Target, a TlpA family protein disulfide reductase from a Marinimicrobia bacterium (possibly a single domain of it): MLDSGPVLIDFWALWCAPCMKAMRHLDDLQEKYRDQGLTVLGINLDTERSRSKVRSYIRSKGYGFTVALDPSQESYRRLNGTAMPFTLLVNSTGKIVYRHSGYMPGDEKILESEIQSIITSQERLQ

Starting design, a 64-residue minibinder: MKEIYEKILKKVKEEIEKRKIKDRKGKLKVLEKYVKKELKGLDPEKIAVRYVILAALFEQAKDD

The predicted pose of the binder on its target:
């Protein structure tokens, strides 16, 4: 179900080790902010041949965010993806307010700060 | 904006069911049609973002 709050989009693949590290933090953020309107979408870029492996991986990790498949990488290209992981944060008006390629420790704190800024702005408008 | 997303999804699901479209590419073509129609006038990046979000909701891996 789509909420009226911010949407965090993350493009990943099974061969992308930094993606695996980033996704643990995405799950933490989803758990922390879902009741405040955050939706997290993990978009997988592996080929159709890897579909069952992708599902098995997500099931084994128990991640609570939504995972979708983009085997043609059309969505990735539409958003001008250049490296992985590729992470975007979209505010409630549909504007991209955070766009980042790659993962380094600490990136999740910057991302969380941006999420908090969106949520605070929405609360003031109420 | 939640209201417009729900409007688009309703129309897309109705057409997919009526035409019995089962393949991913066909479903995404229907989605693209209604996204362009309903979001006419928005800048291309906002349309692309909304398309990607809606497409992800159709392709959820854990819902099989």
């Amino acid at each position: 179900m789509l909420d009226s709050g911010p949407v965090l989009i993350d493009f990943w693949a099974l061969w992308c080790a930094p993606c695996m590290k980033a996704m643990r933090h995405l799950d933490d953020l989803q758990e922390k902010y879902r009741d405040q309107g955050l939706t997290v979408l993990g978009i997988n870029l592996d080929t159709e041949r890897s579909r069952s492996k992708v599902r098995s991986y997500i099931r084994s990790k128990g991640y609570g965010f939504t995972v979708a498949l983009d085997p043609s990488q059309e969505s990735y290209r539409r958003l001008n993806g250049t490296a992985m992981p590729f992470t975007l944060l979209v505010n409630s008006t549909g504007k991209i307010v955070y766009r980042h390629s790659g993962y380094m420790p600490g990136d999740e704190k910057i991302l969380e700060s941006e999420i908090q800024s969106i949520i605070t702005s929405q609360e003031r408008l109420q | 904006m939640k209201e417009i997303y729900e409007k688009i999804l309703k129309k897309v699901k109705e057409e997919i069911e009526k035409r019995k479209i089962k393949d991913r590419k066909g479903k995404l073509k229907v989605l693209e049609k209604y996204v362009k129609k309903e979001l006419k006038g928005l800048d291309p990046e906002k349309i692309a973002v909304r398309y990607v979000i809606l497409a992800a909701l159709f392709e959820q891996a854990k819902d099989d």

The site was a hydrophobic patch on the target's strands, including Val7, Leu41, Ile43, Val90 and Ile96, bordered by Arg55, Arg78 and Arg99. The binder's third helix lay across it, while its first helix met the target's N-terminus and its tail ran along target Val67 and Leu69. All structures and effects came from computational prediction, and none was measured. Each trial altered the best design so far, called the parent.

In trial 1, Glu45Asp and Arg50Lys, both in helix 3, left a weaker predicted binder. Glu45 had packed against target Ile96 and formed a salt bridge with Arg99, and Arg50 had hydrogen-bonded to the backbone of target Thr93. Both changes preserved charge, yet the variant could not be placed reliably, so side-chain reach or shape may have mattered.

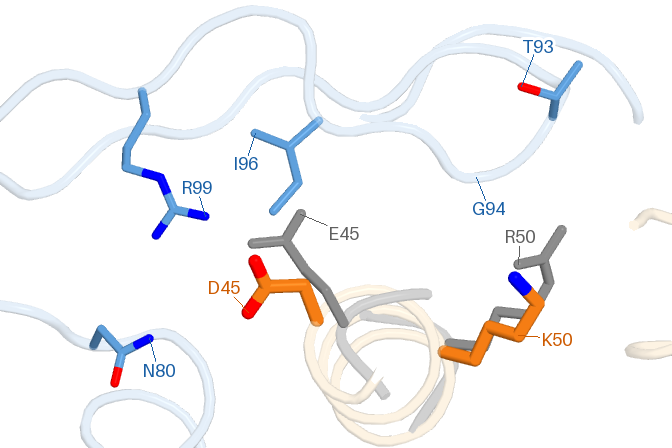
Glu45Asp and Arg50Lys near target Thr93, Ile96 and Arg99, with old side chains gray, new ones orange and target residues blue. Here and below, any dashes link polar atoms that lie close in one sampled model; the description keeps to bonds found in a majority of the models.

In trial 2, Lys2Arg and Glu6Asn in helix 1 left predicted affinity about as it was. Lys2 had grazed target Leu2, whereas the arginine rested on target Asp3. Position 6 lost its faint contact with target Met1. A salt bridge appeared between binder Asp63 and target Arg55, but the parent was retained.

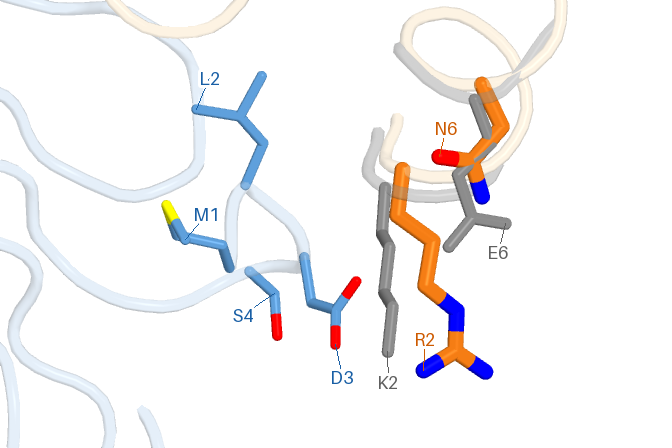
Lys2Arg and Glu6Asn beside target Met1, Leu2 and Asp3.

Trial 3 combined Tyr5Pro in helix 1 with Asp64Gln in the tail, and the prediction was little effect on binding. Position 5 moved its contact from target Leu2 to Asp3, and position 64 lost its light touch on target Arg51 and Arg55. Since proline usually disturbs a helix, this stretch seemed undemanding. Neither change was kept.

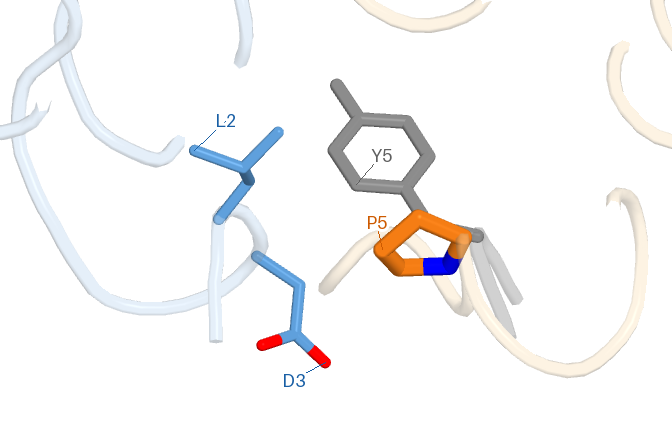
Tyr5Pro next to target Leu2 and Asp3.

Lys2Glu and Ile53Met, in trial 4, made predicted binding weaker. Ile53 had sat in helix 3 against target Leu2, Val7 and Leu41, and the variant had no dependable pose. Flexible methionine may have fitted this patch less well than branched isoleucine, or the new glutamate may have been repelled by target Asp3.

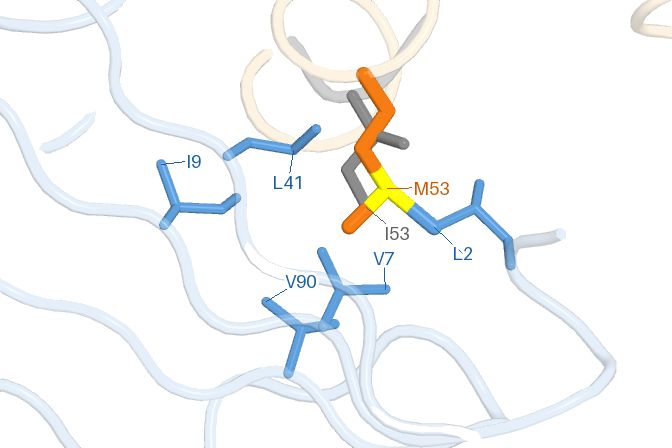
Ile53Met among target Leu2, Val7, Ile9, Leu41 and Val90.

Introduced together in trial 5, Tyr5Met, Arg24Tyr, Val52Ser and Lys62Trp hardly altered predicted binding and were not retained. The binder shifted, and position 52 moved from target Ser75 and Leu79 to Ile9 and Ile43. Tyr24 in helix 2 lay against target Arg51 and Leu69, replacing the arginine's hydrogen bond to the Leu69 backbone. Met5 and Trp62 made no lasting contact. Binder Glu32 and Tyr51 let go of target Arg78, perhaps offset by a new salt bridge from binder Lys25 to target Glu48.

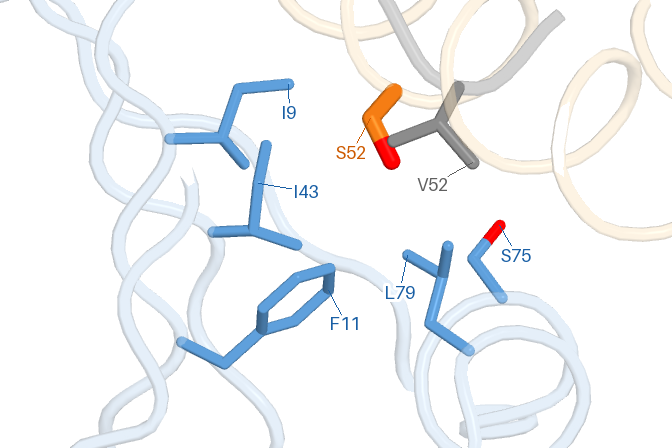
Val52Ser with target Ile9, Ile43, Ser75 and Leu79.

In trial 6, Tyr5Leu, Leu28Ile, Val52Leu and Ala56Leu gave a much weaker predicted binder, whose position on the target was uncertain. Leu28 in helix 2 had made no stable contact, but Val52 had lain against target Ser75 and Leu79, and Ala56 against Ile43. Two larger side chains on this face of helix 3 may have crowded the interface, although no change was tested alone.

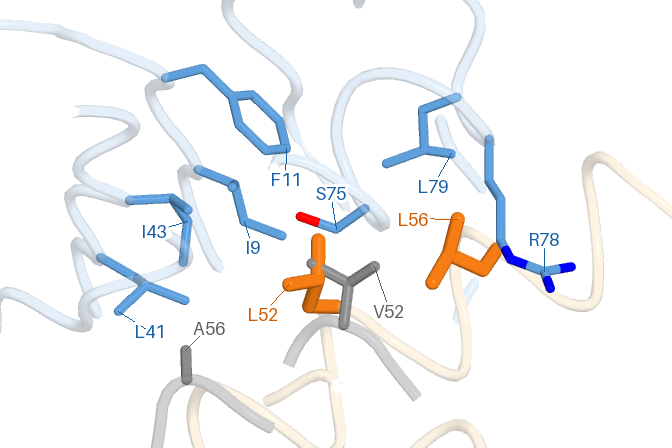
Val52Leu and Ala56Leu facing target Ile43, Ser75 and Leu79.

Ala56Val and Glu59Leu, both in helix 3, left predicted affinity essentially unchanged in trial 7. Valine extended the contact with target Ile43 to Leu41 and Ala68, while position 59 lost its main-chain hydrogen bond with target Leu69. Gain and loss may have cancelled, and the parent stood.

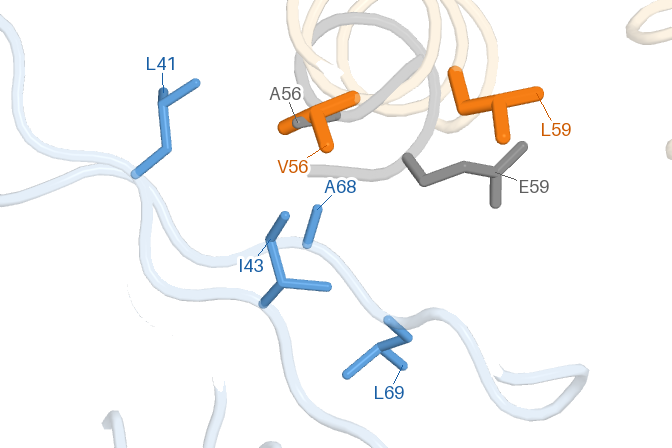
Ala56Val and Glu59Leu near target Leu41, Ile43, Ala68 and Leu69.

For Leu28Val and Glu45Pro, in trial 8, the prediction was sharply reduced binding, with no credible pose. Proline could not reproduce the salt bridge from Glu45 to target Arg99. Valine, which favors helices less than leucine does, may also have unsettled helix 2.

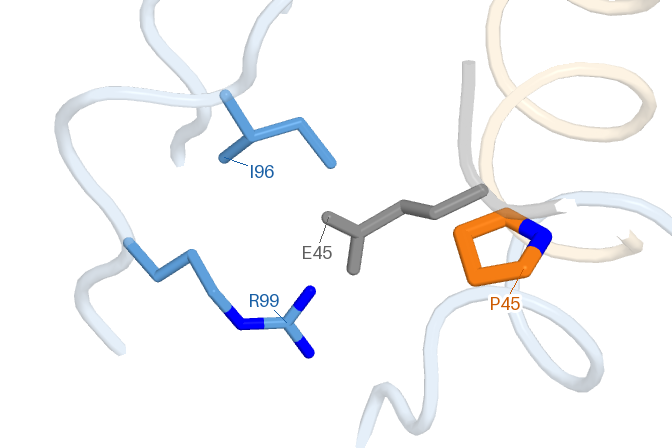
Glu45Pro beside target Ile96 and Arg99.

In trial 9, Glu32Gln in helix 2 and Leu54Glu in helix 3 made little difference to predicted binding and were dropped. Glu32 had paired with target Arg78 while lying near the like-charged Glu74, and glutamine did neither. Position 54 traded a slight contact with target Leu2 for slight ones with Ala68 and Leu69. The binder adopted a different pose, so the result said little about either position in the original one.

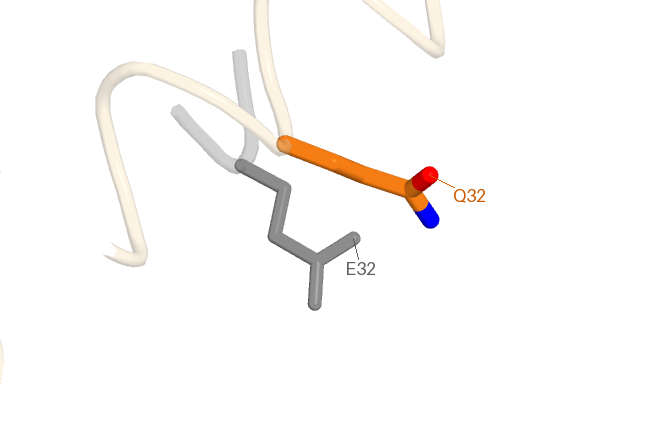
Glu32Gln, with the old binder laid onto the new pose and no target residue near enough to draw.

Placed in the parent in trial 10, Glu45Tyr and Leu57Met severely impaired predicted binding. No reliable complex emerged. Leu57 in helix 3 had contacted target Leu2, and its replacement may have contributed, but the result again suggested that position 45 needed a long acidic side chain to reach target Arg99.

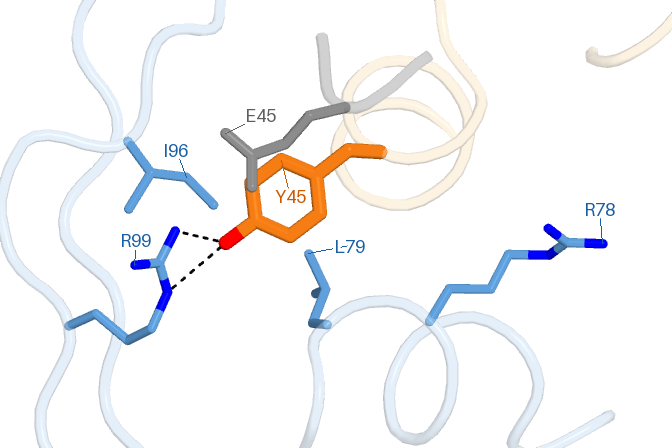
Glu45Tyr with target Arg78, Leu79, Ile96 and Arg99.

In trial 11, Glu32Asp and Ala55Met produced a stronger predicted binder, which became the parent. The shorter aspartate kept the salt bridge to target Arg78 without approaching Glu74. Ala55 in helix 3 had made no consistent contact, whereas methionine reached target Ile43 and Asp70, and binder Ala56 now also met target Leu41. Reduced repulsion, added packing or both could have accounted for the gain.

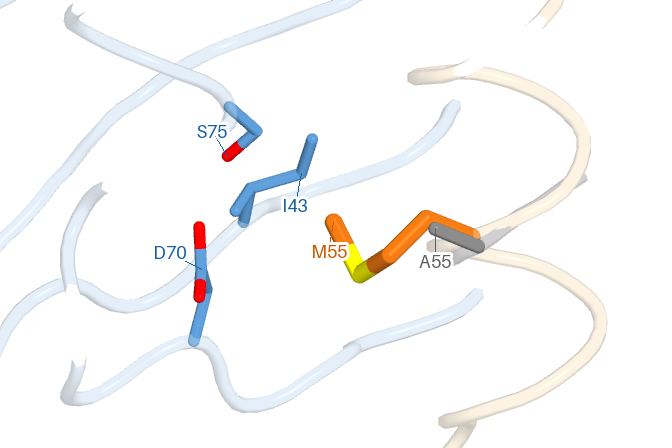
Ala55Met near target Ile43, Asp70 and Ser75.

Glu45Asn and Ala48Gly weakened predicted affinity in trial 12. Asparagine held neither target Ile96 nor Arg99. One turn along helix 3, Ala48 had rested on target Arg78, but glycine only brushed Leu79. The lost contacts, and perhaps a more flexible helix, were plausible causes.

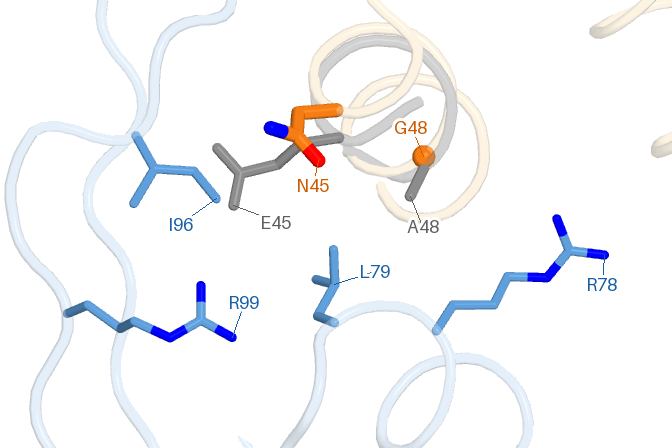
Glu45Asn and Ala48Gly opposite target Arg78, Leu79, Ile96 and Arg99.

Trial 13 combined Lys2Ser, Ala48Asp, Leu57Tyr and Glu59Gln, and the prediction was enhanced binding. Asp48 kept the packing on target Arg78 and added a salt bridge, giving that arginine another acidic partner. Gln59 restored the main-chain bond with target Leu69, which had faded in the parent. Ser2 remained peripheral, and Tyr57 touched target Met1 and Leu2 more lightly than leucine had. The polar gains were the likelier explanation, and all four changes were carried forward.

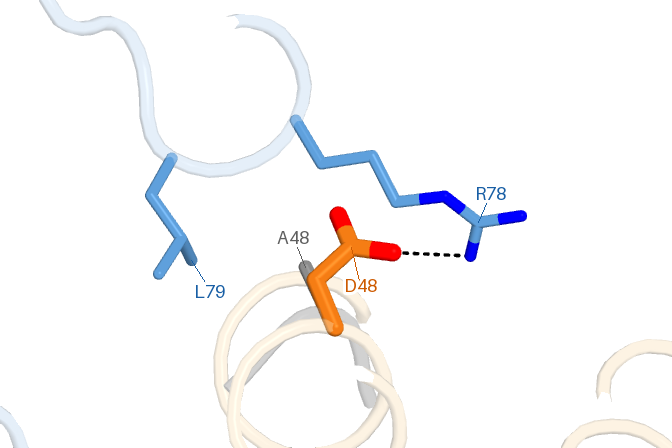
Ala48Asp beside target Arg78 and Leu79.

In trial 14, Tyr5Gln and Pro44Lys made predicted binding stronger, and both were kept. Tyr5 had packed on target Leu2 and Asp3 and hydrogen-bonded to Asp3, whereas glutamine only skimmed them. Neither residue at position 44, early in helix 3, engaged the target. Binder Tyr51 gained a hydrogen bond to target Glu74, but Arg50 lost its bond to target Thr93. These contacts did not readily explain the improvement.

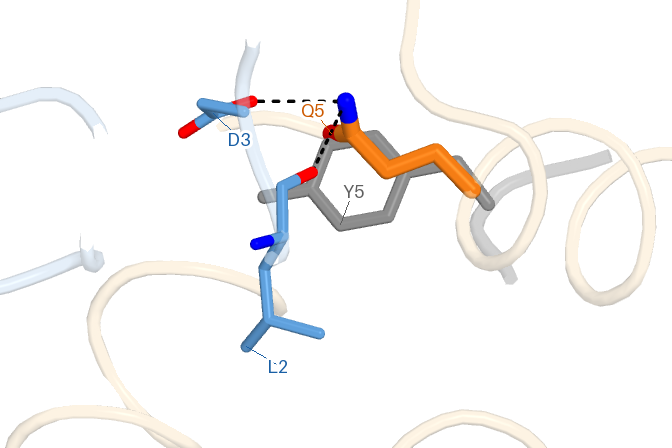
Tyr5Gln next to target Leu2 and Asp3.

Added to the parent in trial 15, Met1Asn and Asp64Gln boosted predicted binding and were retained. Position 1 stayed clear of the target. Asp64 had only grazed target Arg51 and Arg55, while glutamine settled against Leu69, and binder Gln5 closed on target Leu2. Asp64Gln had brought no benefit alongside Tyr5Pro, so any contribution probably depended on context.

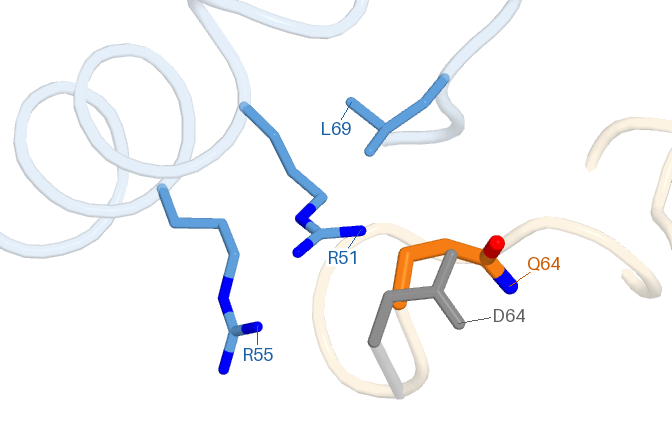
Asp64Gln near target Arg51, Arg55 and Leu69.

In trial 16, Ile53Thr and Ala61Glu left a weaker predicted binder. Threonine kept the contact with target Leu41 but lost Val7. In the tail, Glu61 formed a salt bridge with target Arg55 and preserved the main-chain bond to Val67, but gave up packing on that valine, and binder Gln64 left target Leu69. The added ion pair apparently did not repay the lost hydrophobic contact.

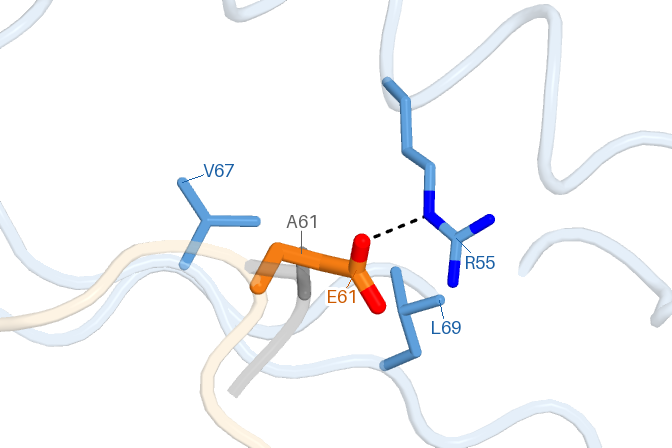
Ala61Glu with target Arg55, Val67 and Leu69.

Gln5Tyr, Asp48Ile, Arg50Tyr and Gln59Lys greatly weakened predicted affinity in trial 17. Ile48 lay against target Arg78 and Leu79 but could form no salt bridge. Gln5 had hydrogen-bonded to target Asp3 and Arg50 had paired with its charge, and the tyrosines did neither. Lys59 lost the main-chain bond with target Leu69, and binder Arg24 lost a salt bridge to target Asp70. This combined loss of polar contacts probably outweighed the new packing.

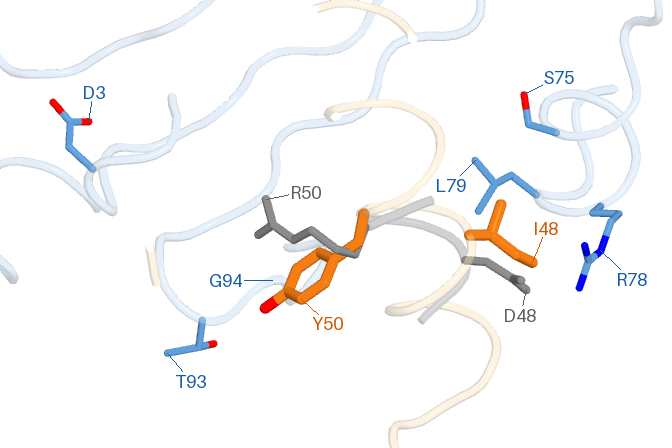
Asp48Ile and Arg50Tyr near target Asp3, Arg78, Leu79 and Thr93.

For Ile4Gly and Val52Ala, in trial 18, the prediction was no appreciable effect on binding, and the parent was kept. Position 4 in helix 1 remained out of contact, and Ala52 only brushed target Ser75 and Leu79, where valine had packed. Binder Asp48 and Arg50 lost their salt bridges, while Asp48 gained contact with target Leu79 and binder Lys46 bonded to the target Thr93 backbone. Those salt bridges therefore appeared replaceable.

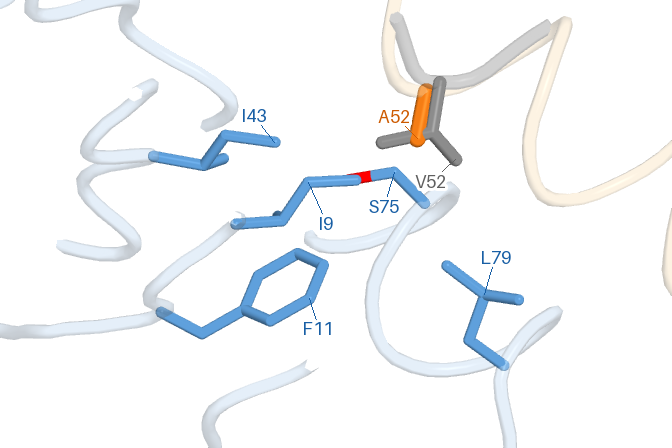
Val52Ala among target Ile43, Ser75 and Leu79.

The best design came from trial 15 and carried Met1Asn, Lys2Ser, Tyr5Gln, Glu32Asp, Pro44Lys, Ala48Asp, Ala55Met, Leu57Tyr, Glu59Gln and Asp64Gln. It was predicted to bind far better than the start, through a confidently modelled interface.

Final design: NSEIQEKILKKVKEEIEKRKIKDRKGKLKVLDKYVKKELKGLDKEKIDVRYVILMAYFQQAKDQ

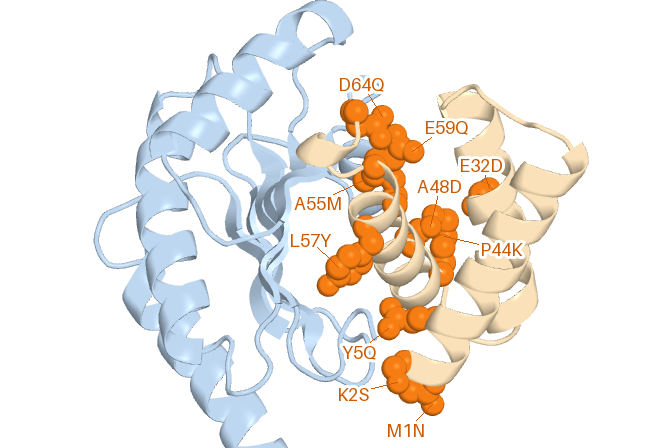
The final complex, with the target pale blue, the binder pale orange and side chains that differ from the start as orange spheres.

Although no change was tested alone, the predictions favored a hydrophobic face on helix 3 with polar anchors around it. That face used Val49 against target Val90 and Ile96, Ile53 against Val7 and Leu41, and Met55 against Ile43, with small to medium side chains at binder positions 52 and 56. The favored anchors were binder Glu45 for target Arg99, Asp32 and Asp48 for target Arg78, and Gln5 and Arg50 for target Asp3. Main-chain bonds from binder Gln59 and Ala61 held target Leu69 and Val67. The predictions argued against replacing Glu45 or Ile53, placing leucines at both 52 and 56, putting a β-branched residue at 28, or removing several polar anchors at once.